Student: The target is a putative lipoprotein from Teredinibacter turnerae: MHKRTLLVIALVFTVITGCSRHSELHEAMETMGDSFKAMRNETDKAKLQEELAAFKGALDIAIQQKIMPEDQSVFDEGMKKTQEALAQLEAAVASGNDAAIAEALKKVGGFRKEFHEKLGVK

The starting antibody Fv, numbered sequentially along each chain, is: VH: QVQLQQSGPELVRPGVSVKISCKGSGHTFTNSPMHWVRQSHVKSLEWIGVIRPGNGKTNYNQRFKGKATMTVDKSSSTAYLELARLTSEDSAIYYCSRTTIYGPTGLDYWGQGTTLTVSS VL: DIMLTQSPLSLPVSLGDQASISCRSSQGLLDSSGINWLEWYLQKPGQSPKLLIYKASNRASGVPDRFSGSGSGTDFILKISRVEAEDLGVYYCFQVLQTPYTFGGGTKLEIK

Predicted structure:
């Protein structure tokens, strides 16, 4: 539940020193991961559209963020490919075509895996 | 609470090799690039390089190629710095430090340092 | 390599003073997206360096707002608006625009 919220840091508890704040990018990447996992097993169109909207909102945030210069081009390419796959997923969900939805989800997952491997993360 | 715990001080003779360890806890080790930095009286702080624990990819400061070898053991969340063919010029405090790819980009947590003394 | 030159090398102060520490880079640290890839660190005696500022002007978590970073391109300044005893130590700038990443030579903030 809390891991899907952009602002997991509770204001009351963050007054206590020692709590780490999550960056806007970190929160966006977590939301994308959670939404993708939820979409993979979802058959209800309304719930699928809800998770897709959460994914898209997080992607819009992530695209605007800057990371270390040596990693930026790999990150930007990954975000661009994900954005293109997301557009295909949006169209597939709108049409209700289950085969197209499955194909677009496979592309989103594949691009995420590819650029995370290039960045040396999981 | 992220912690980086380094191995203890080393006193060695010239010509040998040493391997310094840095064990991470309180964070996802495989998502945090690990940097190595040394501090000497002569040159103050010098960046040695960075290793990415997820795939073992390294980027070395050219001045340390052939001197330093960085590795990781993902199963124990431990990074290693091996220093070869030691001379008195290698006497320094060696730090590990981590950053994040998706978080703030600075070296936000540092090990306590490992003092290396190379003396005859 | 990008060289960072800090000044002054030593900065004696009284507690409560404002302090300014300069870092000059041999090359511009501003990238095409408008970000300056410069960091500031404080090292107290016998301790590891601690991150203060990243991307030239962003305070790291837990860093008091009396610390502020500014500057762009080749010229950067760290300001401490009201020096406290816990602020004493050696300040380093550090560039992460391109490898090898490099530190400045340090500025010692000390009681006069």
């Amino acid at each position: 539940m809390h891991k899907r919220t952009l602002l997991v840091i509770a204001l009351v508890f963050t007054v206590i020193t020692g709590c780490s704040r999550h960056s806007e990018l970190h929160e966006a990447m977590e939301t994308m991961g959670d939404s993708f996992k939820a979409m993979r097993n979802e058959t209800d169109k309304a719930k699928l559209q809800e998770e897709l909207a959460a994914f898209k909102g997080a992607l819009d945030i992530a695209i605007q963020q800057k990371i270390m210069p040596e990693d930026q081009s790999v990150f930007d390419e990954g975000m661009k490919k994900t954005q293109e796959a997301l557009a295909q997923l949006e169209a597939a969900v709108a049409s209700g075509n289950d085969a197209a939805i499955a194909e677009a989800l496979k592309k989103v997952g594949g691009f995420r895996k590819e650029f995370h491997e290039k960045l040396g993360v999981k | 609470q992220v912690q980086l715990q380094q191995s203890g001080p080393e006193l060695v003779r010239p010509g040998v090799s040493v391997k310094i360890s840095c064990k991470g806890s309180g964070h996802t080790f495989t998502n945090s690039p690990m940097h190595w930095v040394r501090q000497s009286h002569v040159k103050s702080l010098e960046w040695i390089g960075v290793i990415r624990p997820g795939n073992g990819k390294t980027n070395y400061n050219q001045r340390f190629k052939g001197k330093a070898t960085m590795t990781v053991d993902k199963s124990s969340s431990t990074a290693y710095l091996e220093l070869a063919r030691l001379t008195s010029e290698d006497s320094a405090i060696y730090y590990c430090s981590r950053t994040t790819i998706y978080g703030p980009t600075g070296l936000d947590y540092w090990g306590q340092g490992t003092t290396l003394t190379v003396s005859s | 390599d990008i060289m960072l030159t800090q000044s002054p090398l030593s900065l004696p102060v009284s507690l409560g003073d404002q302090a300014s520490i300069s870092c000059r880079s041999s090359q511009g640290l501003l990238d095409s997206s408008g970000i300056n890839w410069l960091e500031w660190y404080l090292q107290k005696p016998g301790q590891s360096p601690k991150l203060l500022i990243y991307k030239a002007s962003n305070r790291a978590s837990g860093v008091p707002d009396r610390f502020s970073g500014s500057g762009s391109g080749t010229d950067f300044i760290l300001k401490i608006s009201r020096v406290e005893a816990e602020d004493l130590g050696v300040y380093y700038c550090f560039q992460v625009l391109q490898t090898p990443y490099t530190f400045g030579g340090g500025t010692k903030l000390e009681i006069k």

Tutor: Every structure and outcome here reflects a computational prediction of the interface, not a laboratory measurement.

Student: In the first round, is light V96I a gain-of-affinity substitution? Val96, in CDR-L3, rests against target Met68.

Tutor: Yes, predicted affinity improves, and this becomes the incumbent, the best design so far. Ile96 still meets Met68, and its extra carbon probably fills the space beside that nonpolar side chain better.

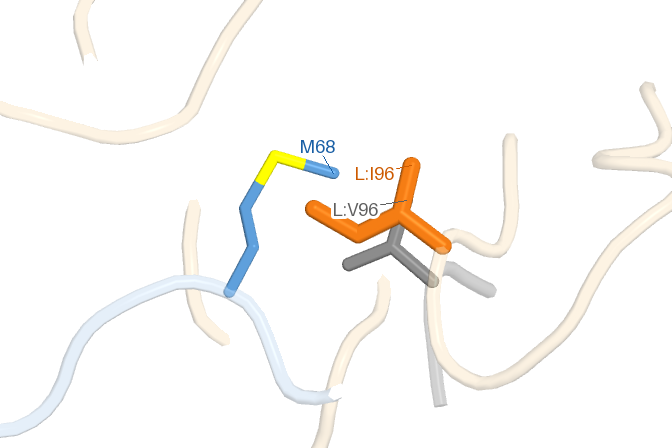
Light V96I beside target Met68, with the old side chain gray, the new one orange and target residues blue. Dashes in these pictures mark polar contacts in a single prediction; some don't hold up in repeat predictions, and the text doesn't count them.

Student: Heavy Tyr102, in CDR-H3, lies against target Leu25, Met29, Phe75, His116 and Leu119. It hydrogen-bonds to His116 and, through its backbone, to target Ser23 and His26. Would heavy Y102R be a gain or a loss?

Tutor: A large predicted loss, so the incumbent stays. The variant cannot be placed reliably on the target. A charged, flexible arginine is probably a poor replacement for an aromatic ring in this mostly hydrophobic pocket.

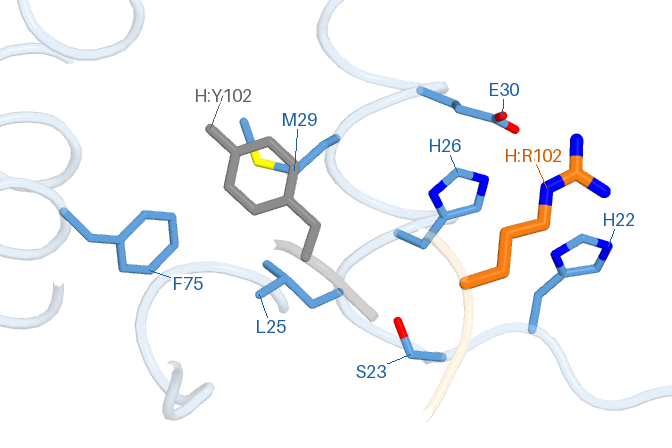
Heavy Y102R laid onto the earlier design's pose, near target Leu25, Met29 and Phe75.

Student: Heavy Asn55, in CDR-H2, hydrogen-bonds to the backbone of target Glu117. Does heavy N55Q make the antibody bind better?

Tutor: No, it is predicted to bind worse and is dropped. Gln55 only grazes target Glu117 and Gly120. The longer side chain likely carries its amide past the spot where that bond can form.

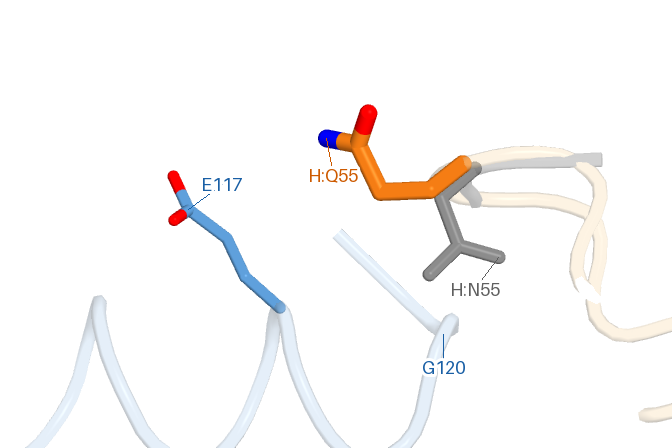
Heavy N55Q with target Glu117 and Gly120.

Student: Light Trp37, in CDR-L1, covers target Ile67, Met68 and Pro69. Explain what light W37Q does to binding.

Tutor: It severely impairs predicted binding, so Trp37 stays. No dependable bound arrangement emerges. Presumably the smaller, polar glutamine cannot replace the broad ring over this nonpolar stretch.

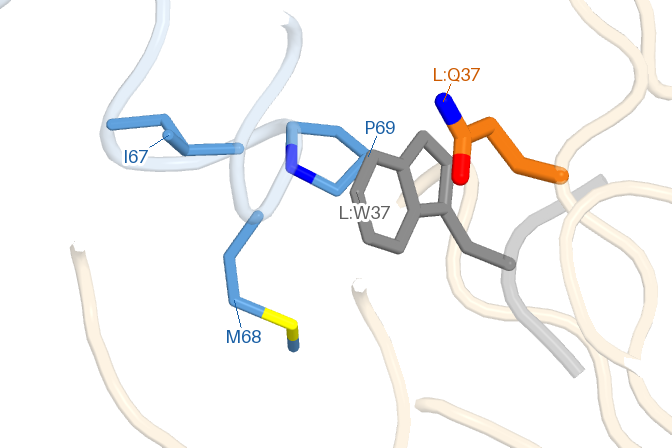
Light W37Q with target Ile67, Met68 and Pro69.

Student: In CDR-L1, light Ser33 and Ile35 both touch target Lys66, and the serine also hydrogen-bonds to it. Does light S33T + I35V bring a gain in affinity?

Tutor: No, it reduces predicted affinity, and neither substitution is kept. Both new residues touch Lys66, but the hydrogen bond disappears. That may outweigh the added contacts of heavy Thr105 with target Ile67 and light Trp37 with Lys66, though the substitutions' effects cannot be separated.

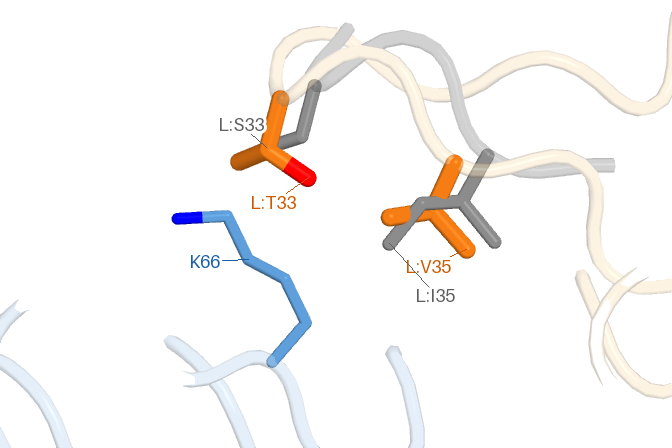
Light S33T + I35V around target Lys66.

Student: Heavy Pro33, in CDR-H1, has no consistent contact with the target. Would heavy P33K be a gain or a loss?

Tutor: A predicted gain, giving a new incumbent. Lys33 forms salt bridges with target Glu70 and Asp71, so complementing this acidic loop is the likely benefit. Elsewhere, heavy Tyr102 picks up target Val121, while heavy Arg52 loses touch with target Gly120.

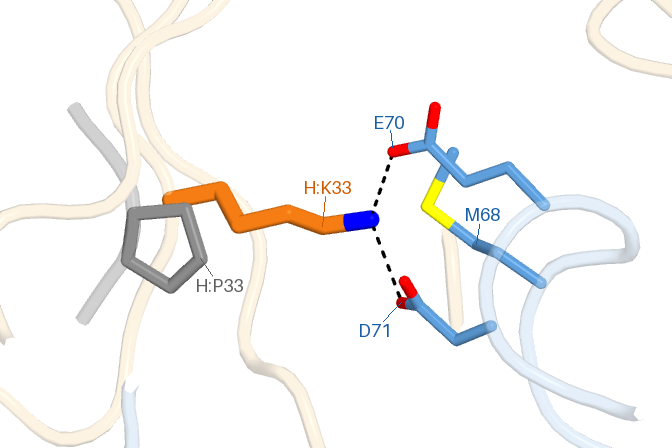
Heavy P33K with target Met68, Glu70 and Asp71.

Student: The next round is heavy K33R + light S61T. Lys33 holds those salt bridges, and Ser61, in CDR-L2, just brushes target Arg21. Does binding go up?

Tutor: No, modelled binding is far worse, and the incumbent stands. Arg33 keeps target Asp71 and bonds to the backbone of target Leu119, but loses Glu70. Thr61 skims target Ser20, and heavy Tyr102 lets go of target Val121. The bulkier arginine may fit the acidic loop poorly, but this pair does not isolate it.

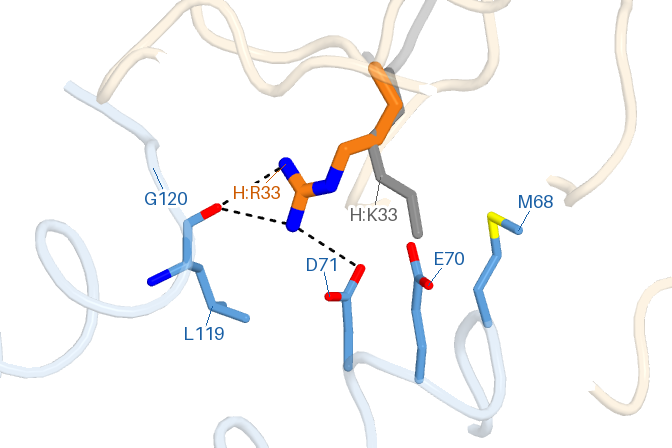
Heavy K33R with target Glu70, Asp71 and Leu119.

Student: Explain what heavy T30Q + R52K does. Thr30, in CDR-H1, leans on target Lys122. Arg52, in CDR-H2, forms salt bridges with target Glu70 and Asp71 and hydrogen-bonds to the backbone of target Leu119.

Tutor: It leaves predicted binding about the same and is not adopted. Gln30 still meets Lys122. Lys52 loses Glu70, keeps the other bonds and presses against Leu119. Heavy Asn31 gains contact with target Val121 and a bond to the Lys122 backbone, while hydrogen bonds from heavy Tyr102 to target His116 and light Lys55 to target Lys66 vanish. These shifts may roughly cancel.

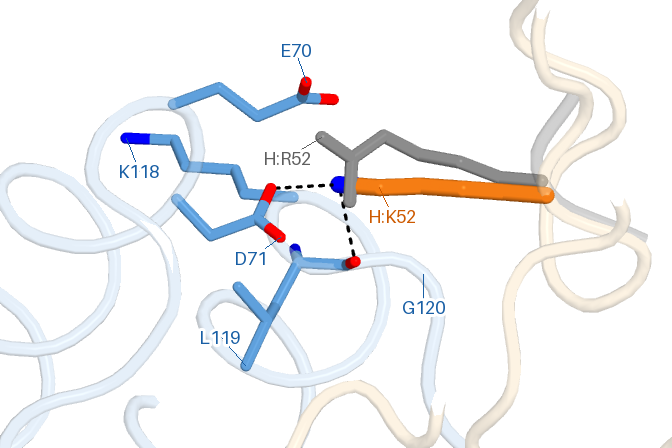
Heavy R52K with target Glu70, Asp71 and Leu119.

Student: In the incumbent, heavy Asn31 of CDR-H1 only grazes target His26, Val121 and Lys122. Is heavy N31S a gain-of-affinity substitution?

Tutor: No, predicted affinity is essentially unchanged, so Asn31 remains. Ser31 makes faint contact with Val121 alone. Neither small polar residue seems to contribute much here.

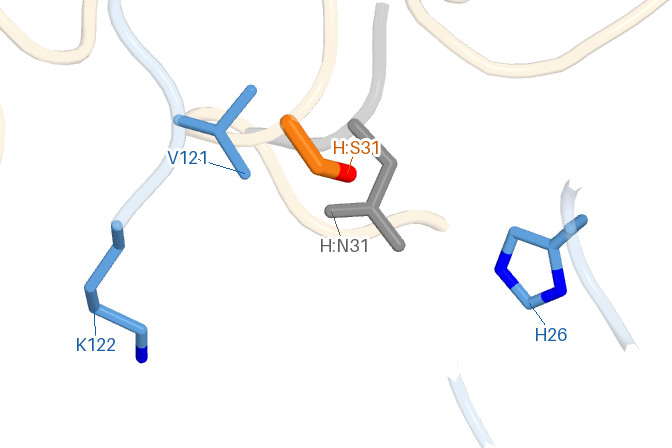
Heavy N31S with target His26, Val121 and Lys122.

Student: Would heavy N55H + light Y101F be a gain or a loss? Asn55 bonds to the target's Glu117 backbone and touches its Gly120. Tyr101, in CDR-L3, sits against target Met68 and hydrogen-bonds to target Glu70.

Tutor: A large loss in the prediction, leaving the incumbent in place. The complex is too uncertain to read contacts from. Phenylalanine lacks the hydroxyl that reaches Glu70, and histidine may not reproduce asparagine's bond. Either or both could be responsible.

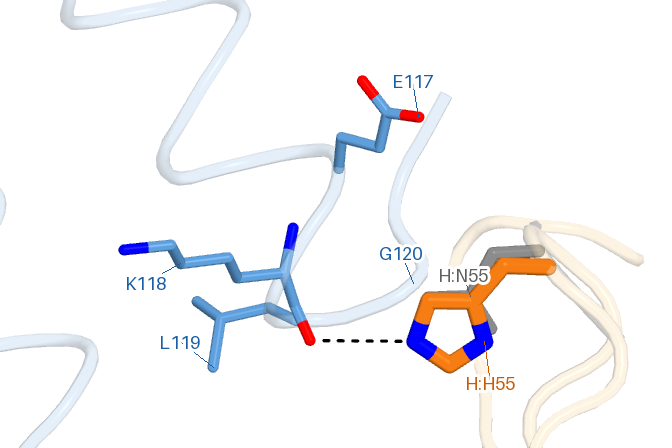
Heavy N55H with target Glu117 through Gly120.

Student: In CDR-H3, heavy Thr99 barely reaches target Met68, while heavy Thr105 rests on it. Does heavy T99S + T105S make the antibody bind better?

Tutor: Yes, predicted binding goes up, and both substitutions join the incumbent. Each serine only brushes Met68, so the contacts do not explain the gain. Removing the methyl groups might let the loop settle more comfortably, but neither change can be credited alone.

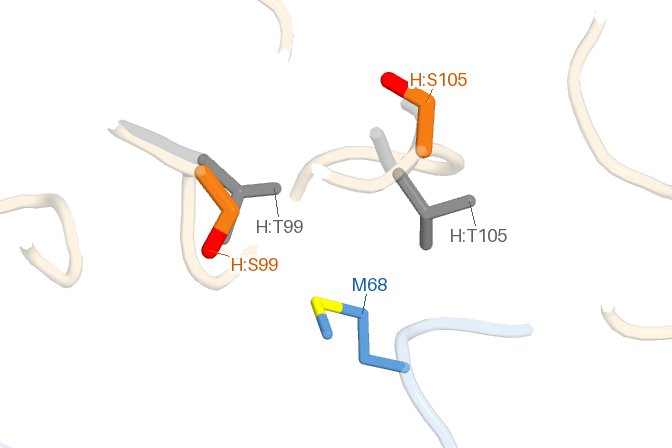
Heavy T99S + T105S near target Met68, with the old binder laid onto the new pose.

Student: Light Ile96 sits against target Met68. Explain what light I96F does to binding.

Tutor: It greatly impairs computed binding, so Ile96 is retained. Phe96 still contacts Met68, but target Lys66 loses its contact with light Trp37 and its backbone bond to light Lys55. Since isoleucine beats valine, the space probably accepts a little more bulk, while a rigid ring disturbs the neighbors.

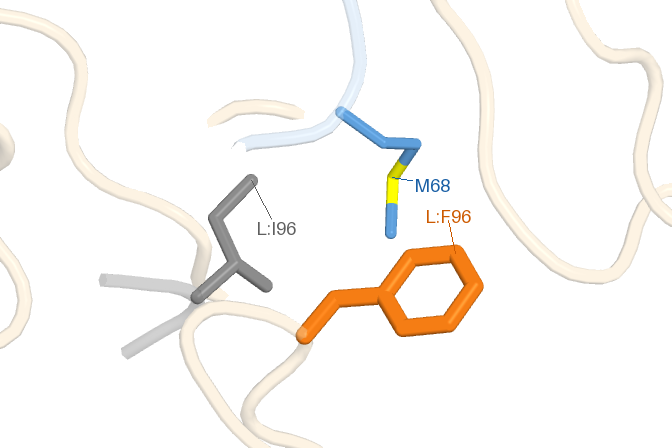
Light I96F beside target Met68.

Student: Heavy Tyr102 now nestles among target Leu25, Met29, Phe75, Leu119 and Val121, with hydrogen bonds to target Ser23 and His116. Is heavy Y102S a gain-of-affinity substitution?

Tutor: No, it sharply reduces predicted affinity and is discarded. Ser102 keeps the backbone bond to Ser23 but otherwise meets only target Leu25 and His26. Heavy Lys33 loses target Glu70 and light Trp37 loses target Lys66, although heavy Arg52 and Gly54 gain contacts with target Gly120. With arginine also faring badly, the pocket appears to need a large, uncharged ring.

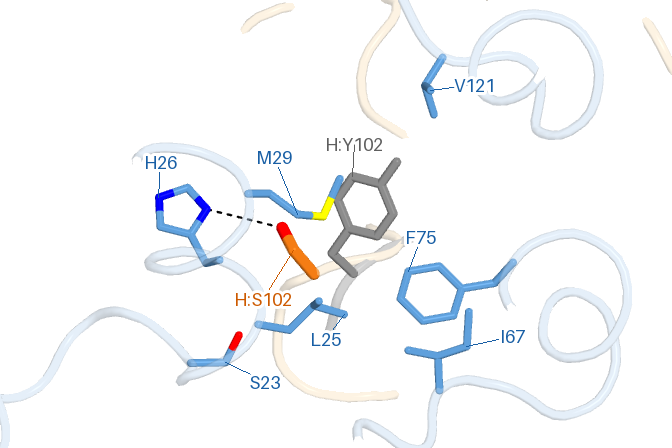
Heavy Y102S with target Ser23, Leu25, His26, Met29 and Phe75.

Student: Light Ser61 lies just within reach of target Arg21. Does light S61A improve binding?

Tutor: No, expected binding stays about the same, and the incumbent holds. Ala61 has no persistent target contact, which suggests the serine hydroxyl adds little.

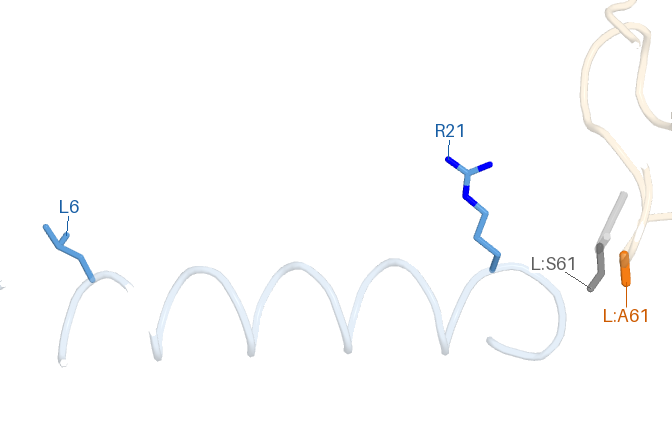
Light S61A with target Leu6 and Arg21.

Student: Which design is best overall?

Tutor: The one carrying light V96I and heavy P33K + T99S + T105S. It is predicted to bind far better than the start, with moderate confidence in its interface: VH: QVQLQQSGPELVRPGVSVKISCKGSGHTFTNSKMHWVRQSHVKSLEWIGVIRPGNGKTNYNQRFKGKATMTVDKSSSTAYLELARLTSEDSAIYYCSRSTIYGPSGLDYWGQGTTLTVSS VL: DIMLTQSPLSLPVSLGDQASISCRSSQGLLDSSGINWLEWYLQKPGQSPKLLIYKASNRASGVPDRFSGSGSGTDFILKISRVEAEDLGVYYCFQILQTPYTFGGGTKLEIK

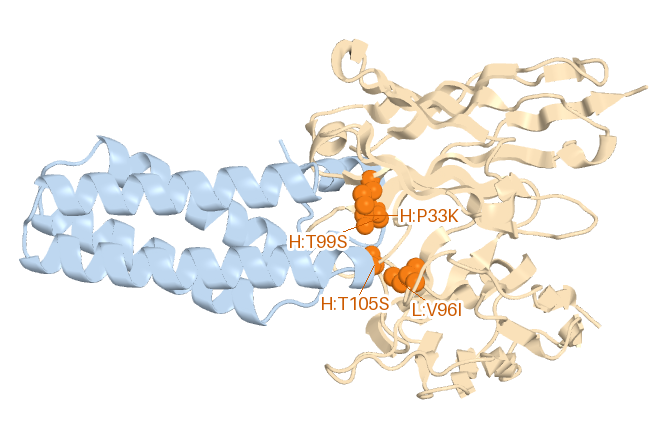
The final complex, with the target pale blue, the binder pale orange and side chains that differ from the start as orange spheres.

Student: What does this target want from a binder?

Tutor: The predictions favor aromatic anchors: heavy Tyr102 in the pocket around target Leu25, Met29 and Phe75, and light Trp37 across target Lys66 to Pro69. Beside target Met68, they prefer isoleucine at light 96 and, taken as a pair, serines at heavy 99 and 105.

They also favor positive charge facing target Glu70 and Asp71, from heavy Lys33 and Arg52, and the short amide of heavy Asn55 at the target's Glu117 backbone. Heavy 31 and light 61 each tolerate a smaller residue without benefit.

They argue against replacing the anchors with polar or charged side chains, putting phenylalanine at light 96, or lengthening heavy Asn55 to glutamine. Heavy K33R and light S33T, I35V and Y101F also deserve caution, although each is seen only as part of a losing pair.